# Designing a nanobody against a fungal SSCRP protein

The target was an SSCRP protein from the leotiomyceta fungi, possibly a single domain of it: MKFFLALTSAILGAALAAPGQEMQKRQITEVTLFLYGAGDAGYSITVPTNGASIPIDNPLSVSRVSTVCGATCFLTGAQGSSVMVRCNQGADIGPPQPQVSAICFRN

The starting binder was a 126-residue nanobody: QVQLVESGGGSVQAGGSLRLSCAASGNSLFNYRVGWFRQAPGKEREGVAALYSPLGRTYYADSVKGRFTVSLDNAKNTVYLQMNSLKPEDTALYYCAARQPFVPSPWSSVESYDYWGQGTQVTVSA

Modelled complex:
């Protein structure tokens, strides 16, 4: 008795070409934010691009933020700073202060 | 991962100028710390210049300060080294290198850079 089963398989290559899949732009679901403190101090965090507000628990005072391309992000600081950051730009935080939340939106 | 390709090297008489380019693919150079290094025959590789774009900081070896300028063109994802008032002692193979932010090493520390180009030759004749 020979299966087919094998073959259901194989042949189906049909499955193959899911229409429209190759036309999708790659979605960026998370971005990295780089937060810069004094000297060489700093840290990075990963933030979803779905508009969720993410708490930041790092007490380091930071004076500048940057991000990767594909999203626009907003950070709120412990002393009231509010900055927007996009790729290929640094965003200044003045005065330097810890950040307490970030929210990112896919472009 | 980022791939780096240098270009713009060549031969020039002392006092001349050249502009080296370091084109990157794979990732934007804006968030990387980018350095230029050089190696003359029989010598160790040494730091020439570095750019930390998010911080707006540049660094230069004393031997090139005032003559060389490093910059980034974000649209082309390319870092440049403008070399003016070239001297025979600037003759070397020039490399572009990149590293992640927050590495606690001097800007000129060869070992702290993770990504390297293959180099471009600069020859300065008297």
């Amino acid at each position: 008795m020979k299966f087919f089963l094998a073959l259901t398989s194989a042949i189906l290559g049909a499955a193959l070409a899911a229409p429209g899949q190759e036309m999708q732009k790659r979605q960026i679901t998370e971005v990295t934010l780089f937060l810069y403190g004094a000297g060489d101090a700093g840290y990075s965090i990963t933030v979803p691009t779905n508009g969720a507000s993410i708490p930041i628990d790092n007490p380091l005072s930071v004076s500048r933020v940057s991000t990767v391309c594909g999203a626009t992000c907003f950070l709120t600081g412990a002393q009231g700073s509010s900055v927007m950051v996009r790729c290929n730009q640094g965003a200044d935080i003045g005065p330097p202060q810890p950040q307490v939340s970030a929210i990112c939106f896919r472009n | 991962q980022v791939q780096l390709v240098e270009s713009g090297g060549g031969s020039v008489q002392a006092g001349g100028s050249l502009r080296l380019s370091c084109a990157a693919s794979g990732n934007s150079l804006f968030n990387y710390r980018v350095g230029w290094f050089r190696q003359a025959p029989g010598k160790e590789r040494e730091g020439v210049a570095a750019l930390y774009s998010p911080l707006g900081r540049t660094y230069y070896a004393d031997s090139v300060k005032g003559r060389f300028t490093v910059s980034l063109d974000n649209a082309k994802n390319t870092v440049y080294l403008q070399m003016n008032s070239l001297k025979p002692e600037d003759t070397a193979l020039y490399y572009c290198a990149a590293r992640q932010p927050f590495v606690p090493s001097p800007w000129s520390s060869v070992e702290s850079y993770d990504y390297w180009g293959q180099g471009t030759q600069v020859t300065v004749s008297a």

All structures and binding effects described here were computed, and none was measured. Numbering is sequential along each chain and follows no antibody scheme.

The target site combined strand residues, including Phe34, Tyr36, Tyr43, Arg64, Ser66 and Thr67, with loops around Asp40, Cys69 and Asn88. The nanobody's CDR1 lay against target Phe34, Ser66 and Asn88, and its Arg33 paired with target Asp40. CDR2 met target Tyr36 and Arg64, while CDR3 rested Phe102 on the target's aromatic residues.

Each variant was compared with its parent, the best design up to that point, beginning with the starting nanobody.

## Arg33 to Glu, Leu55 to Glu

Changing Arg33 and Leu55 both to Glu made predicted affinity much lower. No reliable complex emerged, so the new contacts were unknown. Glu33 may have repelled target Asp40, the former partner of Arg33, and Glu55 put a charge where leucine had covered target Tyr36.

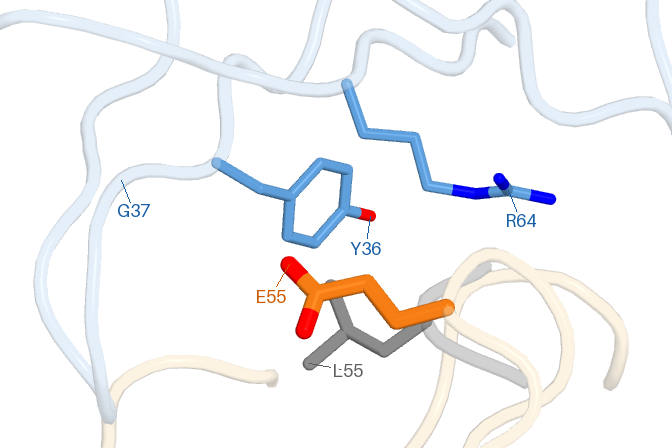
Leu55 to Glu laid onto the parent's pose, with the old side chain gray, the new one orange, and target Tyr36, Gly37 and Arg64 blue. In every panel, a dashed line is a polar contact in that particular model; only those that persist from model to model count as bonds in the text.

## Arg33 to Val, Leu55 to Arg, Val103 to Ser

Arg33 to Val, Leu55 to Arg and Val103 to Ser were together predicted to be strongly deleterious. The binder's placement was again uncertain. Valine could not form the salt bridge to target Asp40, and Arg55 may have brought positive charge too near target Arg64. Val103, in CDR3, had no stable contact to lose.

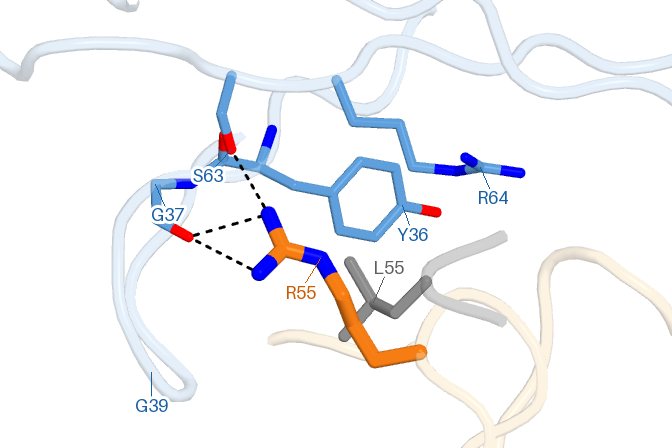
Leu55 to Arg, with target Tyr36, Gly39 and Arg64.

## Val103 to Tyr

With only Val103 changed to Tyr, the variant underperformed in silico. Neither side chain held a lasting contact with the target, and neighboring Phe102 even gained one with target Leu35. The contacts did not explain the decline, and Val103 was kept.

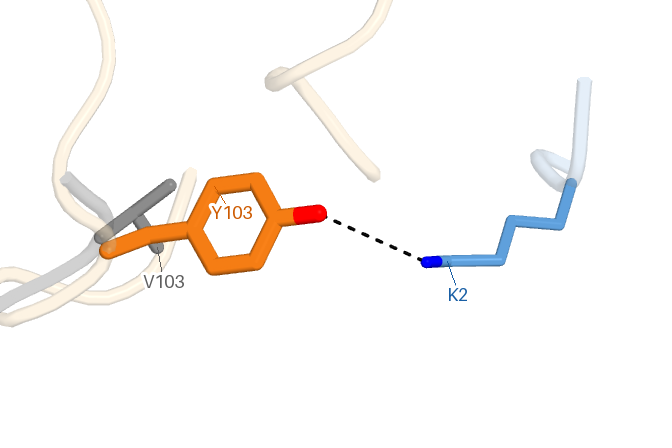
Val103 to Tyr near target Lys2, with the parent laid onto the new pose.

## Ser28 to Gly, Phe30 to Ile, Leu55 to Thr

The variant combining Ser28 to Gly, Phe30 to Ile and Leu55 to Thr scored far below the parent. Gly28 lost serine's hydrogen bond to target Asn88. Ile30 only grazed target Arg64, whereas phenylalanine had lain against target Ser66, Asn88 and Gln89. Thr55 gave up target Tyr36, and the Arg33 salt bridge also disappeared. Three smaller side chains at once probably left too little surface to hold the pose.

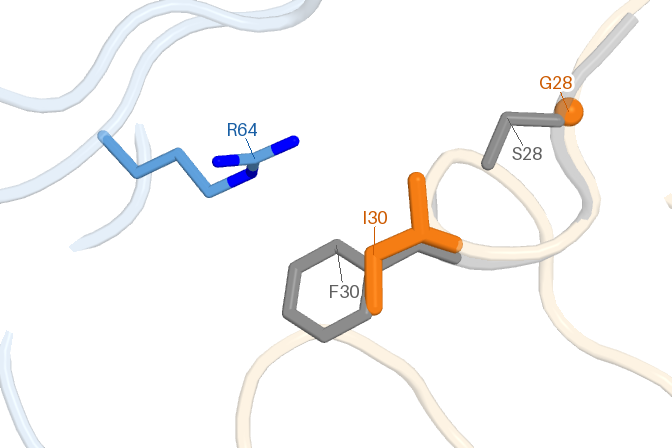
Phe30 to Ile and Ser28 to Gly near target Arg64, with the parent laid onto the new pose.

## Asn31 to Ile, Arg57 to Tyr

Asn31 to Ile with Arg57 to Tyr was predicted to be severely damaging. Asn31 had hydrogen-bonded to target Ser66 and the backbone of target Thr67. Isoleucine still met target Phe34 and reached Val68, but its hydrocarbon side chain made neither bond. In CDR2, Tyr57 settled on target Gly39, which arginine had only brushed, while Pro54 lost its backbone bond to target Arg64. The added packing apparently could not repay the lost bonds.

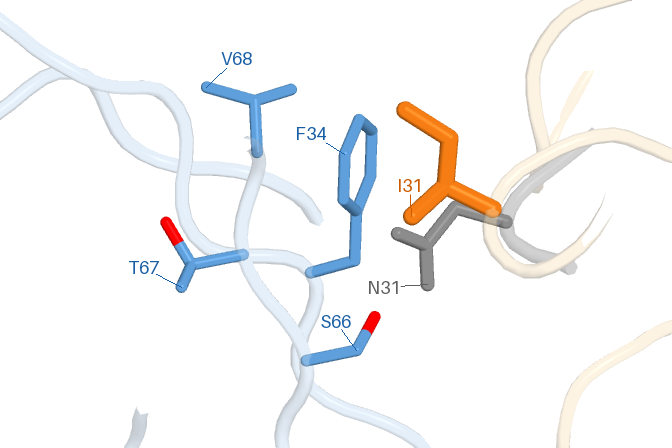
Asn31 to Ile with target Phe34, Ser66, Thr67 and Val68, the parent laid onto the new pose.

## Ser28 to Asn, Asn31 to Tyr

Predicted affinity was far lower after Ser28 to Asn and Asn31 to Tyr. The model found no dependable pose. Both original CDR1 residues had made hydrogen bonds, and a tyrosine ring may have been too bulky for the spot beside target Phe34 and Ser66.

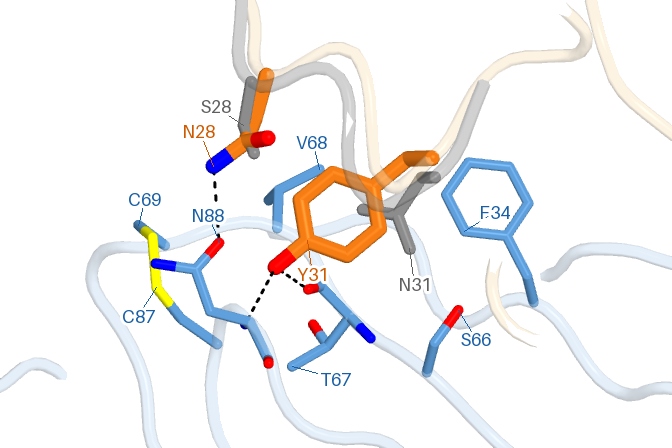
Asn31 to Tyr and Ser28 to Asn, with target Phe34, Ser66, Thr67 and Asn88.

## Phe30 to Gln, Ser105 to Tyr

Phe30 to Gln plus Ser105 to Tyr underperformed badly in silico. The complex was too uncertain to interpret. Glutamine removed the nonpolar face that had covered target Ser66, Asn88 and Gln89, while Tyr105 added bulk at a CDR3 position with no regular target contact. Either could have been responsible.

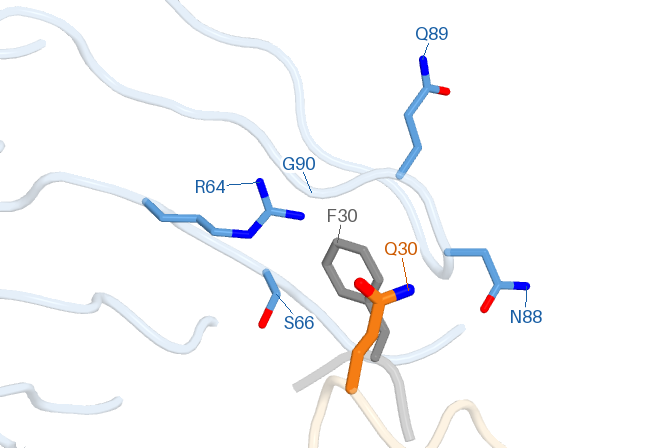
Phe30 to Gln, with target Ser66, Asn88 and Gln89.

## Phe30 to Tyr, Tyr52 to Leu

Phe30 to Tyr with Tyr52 to Leu was predicted to be beneficial. Tyr30 left target Ser66 but stayed on Asn88 and Gln89, and it added a hydrogen bond to the backbone of target Gly90. In CDR2, Leu52 lightly touched target Tyr36, where Tyr52 had held no stable contact, and Leu55 gained packing on target Arg64. The new bond or a closer CDR2 fit could have helped. This variant became the parent.

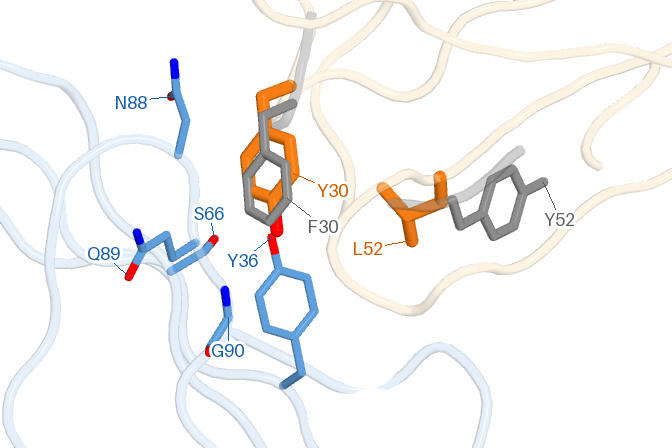
Phe30 to Tyr and Tyr52 to Leu, with target Tyr36, Asn88, Gln89 and Gly90.

## Asn31 to Ser, Pro54 to Ser

Changing Asn31 and Pro54 both to Ser gave a variant that scored below its parent. Ser31 kept asparagine's contacts, including both hydrogen bonds. Ser54 added a hydrogen bond to target Tyr36 and kept the backbone bond to target Arg64, but lost proline's packing on target Ser66. So modest an exchange offered no clear reason for the result.

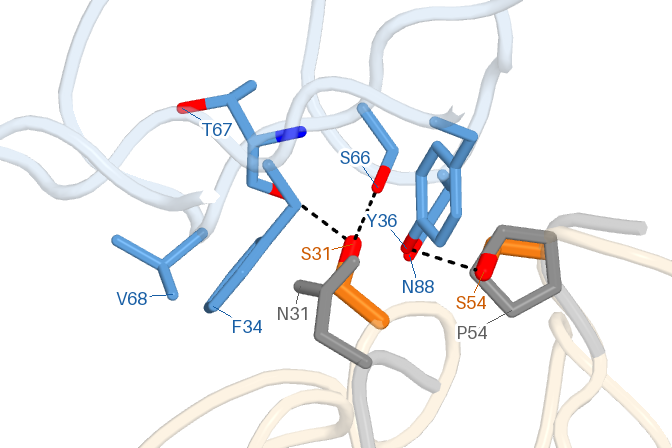
Asn31 to Ser and Pro54 to Ser, with target Phe34, Tyr36, Ser66 and Thr67.

## Ser28 to Asp, Asn31 to Ile

Ser28 to Asp and Asn31 to Ile were jointly predicted to be highly deleterious. Asp28 lost the hydrogen bond to target Asn88, and Ile31 retained only its packing on target Phe34. For a second time, isoleucine left target Ser66 and Thr67 without their bonds from this position, suggesting that it needed a polar group.

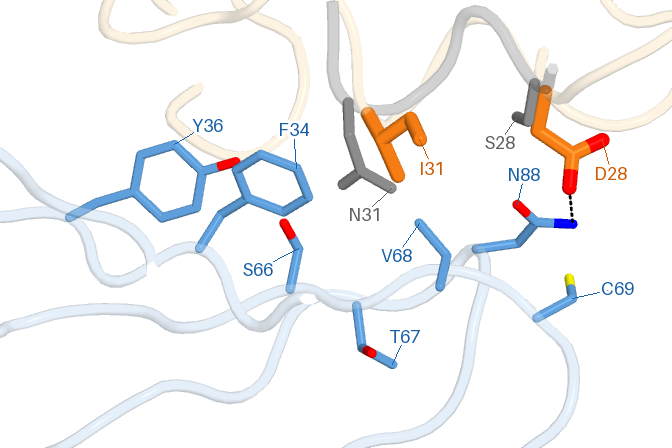
Asn31 to Ile and Ser28 to Asp, with target Phe34, Ser66, Thr67 and Asn88.

## Val103 to Pro

The single change Val103 to Pro outperformed the parent in silico. Like valine, proline made no persistent target contact. However, adjacent Pro104 now lay against target Asp40, while Arg33 lost its salt bridge there and Phe102 left target Ala41. Proline restricts the backbone, so it may have held CDR3 in a more suitable shape. Pro103 was carried forward.

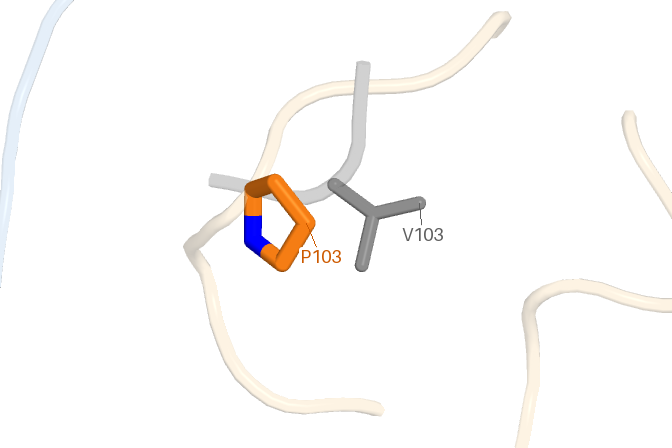
Val103 to Pro, with no target residue close enough to be drawn.

## Tyr30 to Leu, Asn31 to Ser, Pro54 to Ser

Predicted affinity was higher with Tyr30 to Leu, Asn31 to Ser and Pro54 to Ser. Leu30 stayed on target Asn88 and Gln89 but gave up the Gly90 bond. Ser31 preserved asparagine's contacts, and Ser54 hydrogen-bonded to both target Tyr36 and Ser66. Ser28 lost its bond to target Asn88, while Asn27 came to rest on target Val68 and Cys69, bonding to the latter's backbone.

The same two serines had underperformed earlier, so their value seemed to depend on Leu30, Pro103 or both. Smaller side chains may have let CDR1 settle differently. All three changes entered the parent.

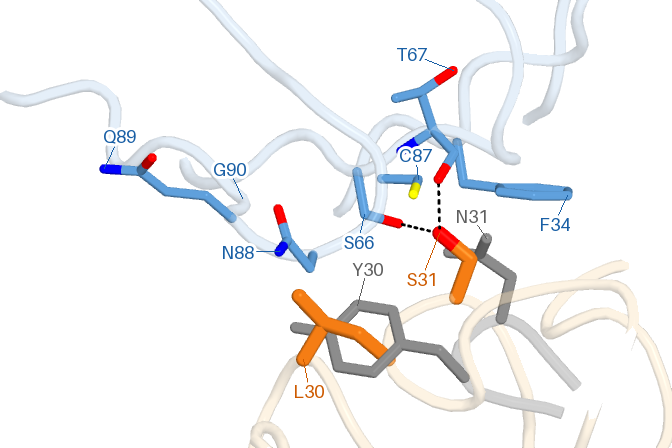
Tyr30 to Leu and Asn31 to Ser, with target Phe34, Ser66, Thr67, Asn88 and Gln89.

## Ser31 to Asn, Gln100 to Pro, Phe102 to Leu

A variant carrying Ser31 to Asn, Gln100 to Pro and Phe102 to Leu scored far below the parent. The restored Asn31 made only glancing contacts, without serine's hydrogen bonds, and Asn27 left target Val68 and Cys69. Pro100 still met target Phe34, as glutamine had. Leu102 kept most of phenylalanine's partners but lost target Leu35. Both a loosened CDR1 and the missing aromatic ring may have contributed.

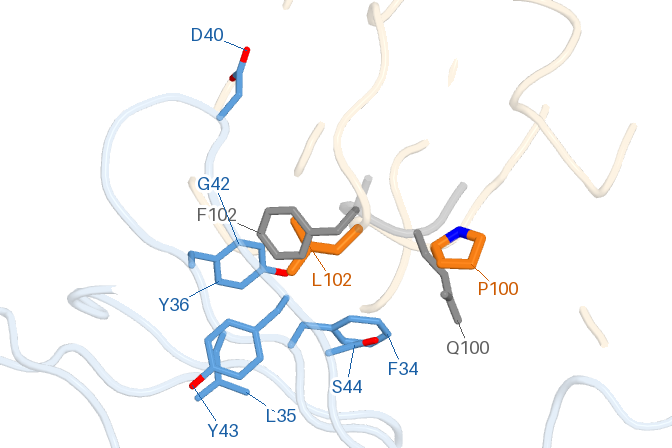
Phe102 to Leu and Gln100 to Pro, with target Phe34, Leu35, Tyr36 and Tyr43.

## Leu30 to Phe, Ser31 to His, Ser54 to Ala

Leu30 to Phe, Ser31 to His and Ser54 to Ala were predicted to be very damaging in combination. Phe30 added packing on target Ser66, His31 kept both of serine's hydrogen bonds, and the Arg33 salt bridge returned. However, Ala54 lacked the hydroxyl that had bonded to target Tyr36 and Ser66, and Asn27 again lost its contacts. Those losses apparently outweighed the gains.

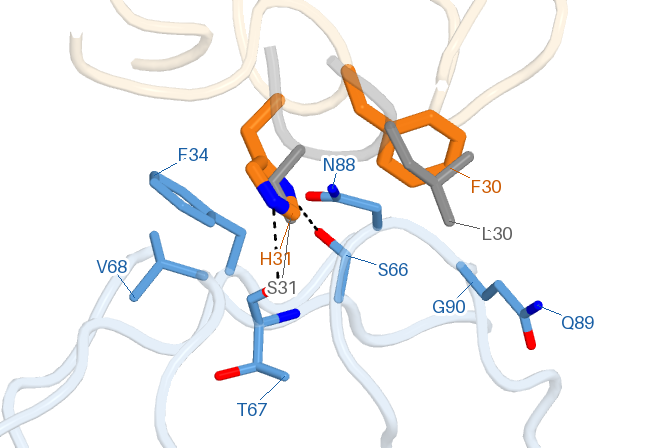
Ser31 to His and Leu30 to Phe, with target Phe34, Ser66, Thr67 and Asn88.

## Ser54 to Trp, Phe102 to Leu

Ser54 to Trp paired with Phe102 to Leu left predicted affinity much lower. No credible binding mode was found. Tryptophan probably crowded the space that serine had filled among target Tyr36, Arg64 and Ser66, and Leu102 again removed a ring from the target's aromatic patch.

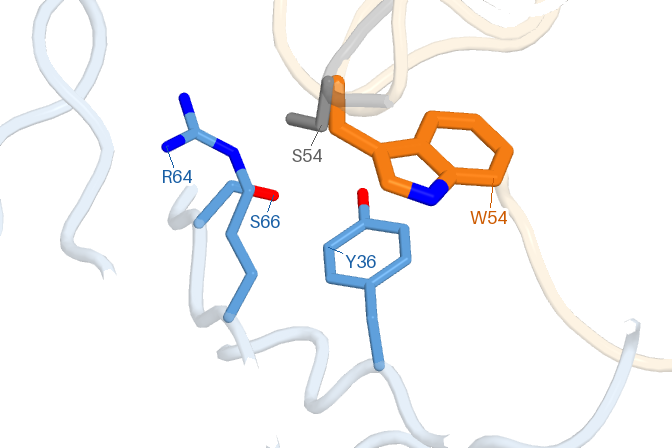
Ser54 to Trp laid onto the parent's pose, with target Tyr36, Arg64 and Ser66.

## Ser28 to Trp, Leu55 to Met, Pro101 to Leu

With Ser28 to Trp, Leu55 to Met and Pro101 to Leu, the variant greatly underperformed in silico. Its position on the target was unresolved. In the parent, Leu55 had leaned on target Tyr36 and Arg64, Pro101 on target Phe34 and Tyr36, and Ser28 had just skimmed the target's loops. Added bulk or lost rigidity might have mattered, but with all three CDRs changed, no single cause stood out.

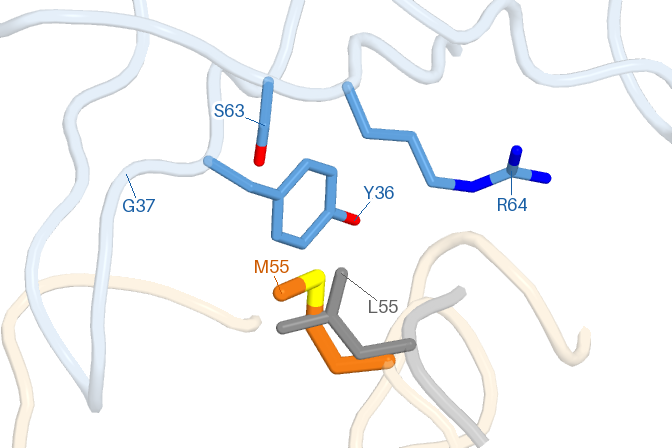
Leu55 to Met, with target Tyr36, Ser63 and Arg64.

## Ser28 to Asn

Ser28 to Asn alone was predicted to be neutral. Asparagine sat more firmly against target Cys87 and Asn88 than serine had, without an evident benefit. This suggested that position 31 had been the larger problem when Asn28 was paired with Tyr31, although the parent then was different. Ser28 was retained.

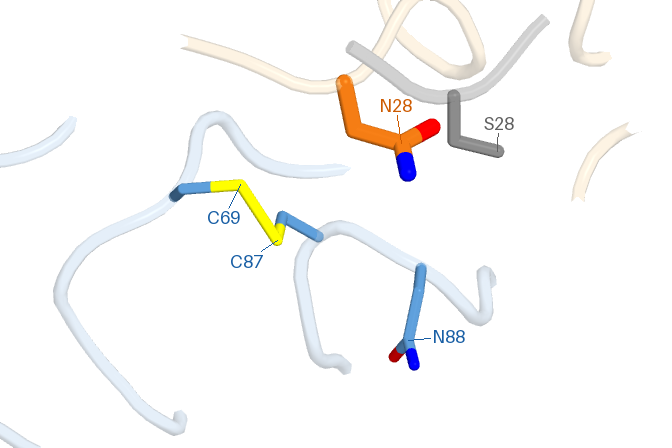
Ser28 to Asn, with target Cys69, Cys87 and Asn88.

## Asn27 to Lys, Phe102 to Asn, Pro104 to Tyr

Asn27 to Lys, Phe102 to Asn and Pro104 to Tyr together scored far below the parent. The model gave no trustworthy pose. The changes replaced the binder's partners for target Cys69, the aromatic patch and Asp40 all at once. A small polar Asn102 was probably a poor match for target Phe34, Tyr36 and Tyr43, though its effect was not isolated.

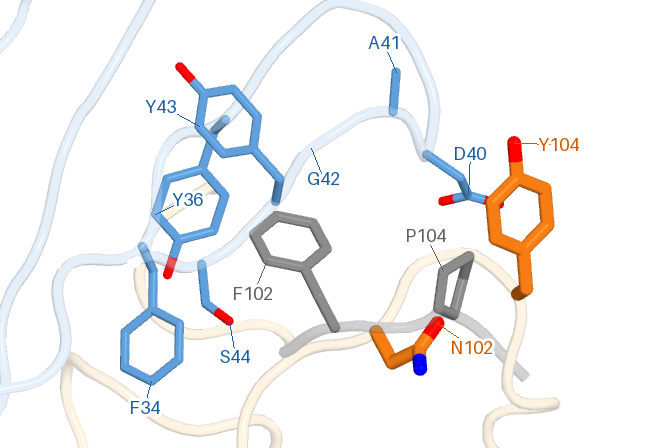
Phe102 to Asn and Pro104 to Tyr laid onto the parent's pose, with target Phe34, Tyr36, Asp40 and Tyr43.

## The best design

The best design carried Phe30 to Leu, Asn31 to Ser, Tyr52 to Leu, Pro54 to Ser and Val103 to Pro. Its predicted affinity was far higher than the starting nanobody's, and its interface was modelled with confidence.

Final sequence: QVQLVESGGGSVQAGGSLRLSCAASGNSLLSYRVGWFRQAPGKEREGVAALLSSLGRTYYADSVKGRFTVSLDNAKNTVYLQMNSLKPEDTALYYCAARQPFPPSPWSSVESYDYWGQGTQVTVSA

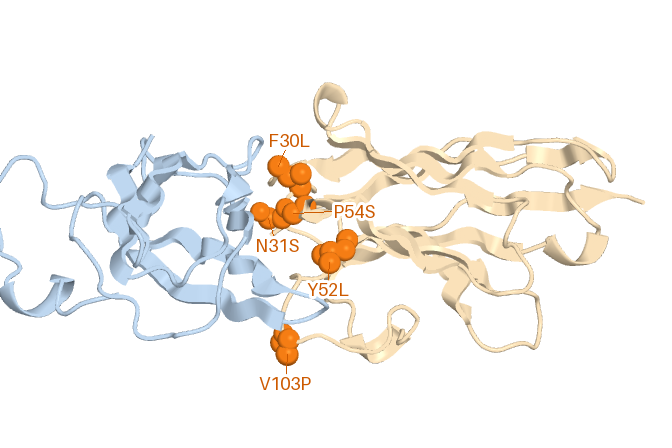
The final complex, with the target pale blue, the binder pale orange and the side chains that differ from the start as orange spheres.

## What this target wants from a binder

The predictions favored ring-shaped and nonpolar cover for target Phe34, Tyr36 and Tyr43, supplied by the binder's Phe102, Pro101 and Leu55, with Gln100 also on Phe34. Every variant that replaced Phe102 or Leu55 did much worse in silico, although each carried other changes too.

Beside that patch, they favored small hydrogen-bonding side chains. Binder Ser31 engaged target Ser66 and the Thr67 backbone, and Ser54 bridged target Tyr36 and Ser66. This pair was favored only in the design that also had Leu30, lying on target Asn88 and Gln89, and Pro103, which probably shaped CDR3.

At the edges, binder Asn27 held target Val68 and Cys69, and framework Asn74 bonded to the backbone of target Asn88. Target Asp40 ended up with Pro104 against it and a salt bridge from Arg57, so its original pairing with Arg33 appeared dispensable.

The computed results argued against tyrosine at binder position 103 and, less directly, against bulky or purely nonpolar residues at 31, tryptophan at 54 and charges at 55. Extra contact alone was not reliably rewarded, and a change's predicted value could depend on the rest of the binder.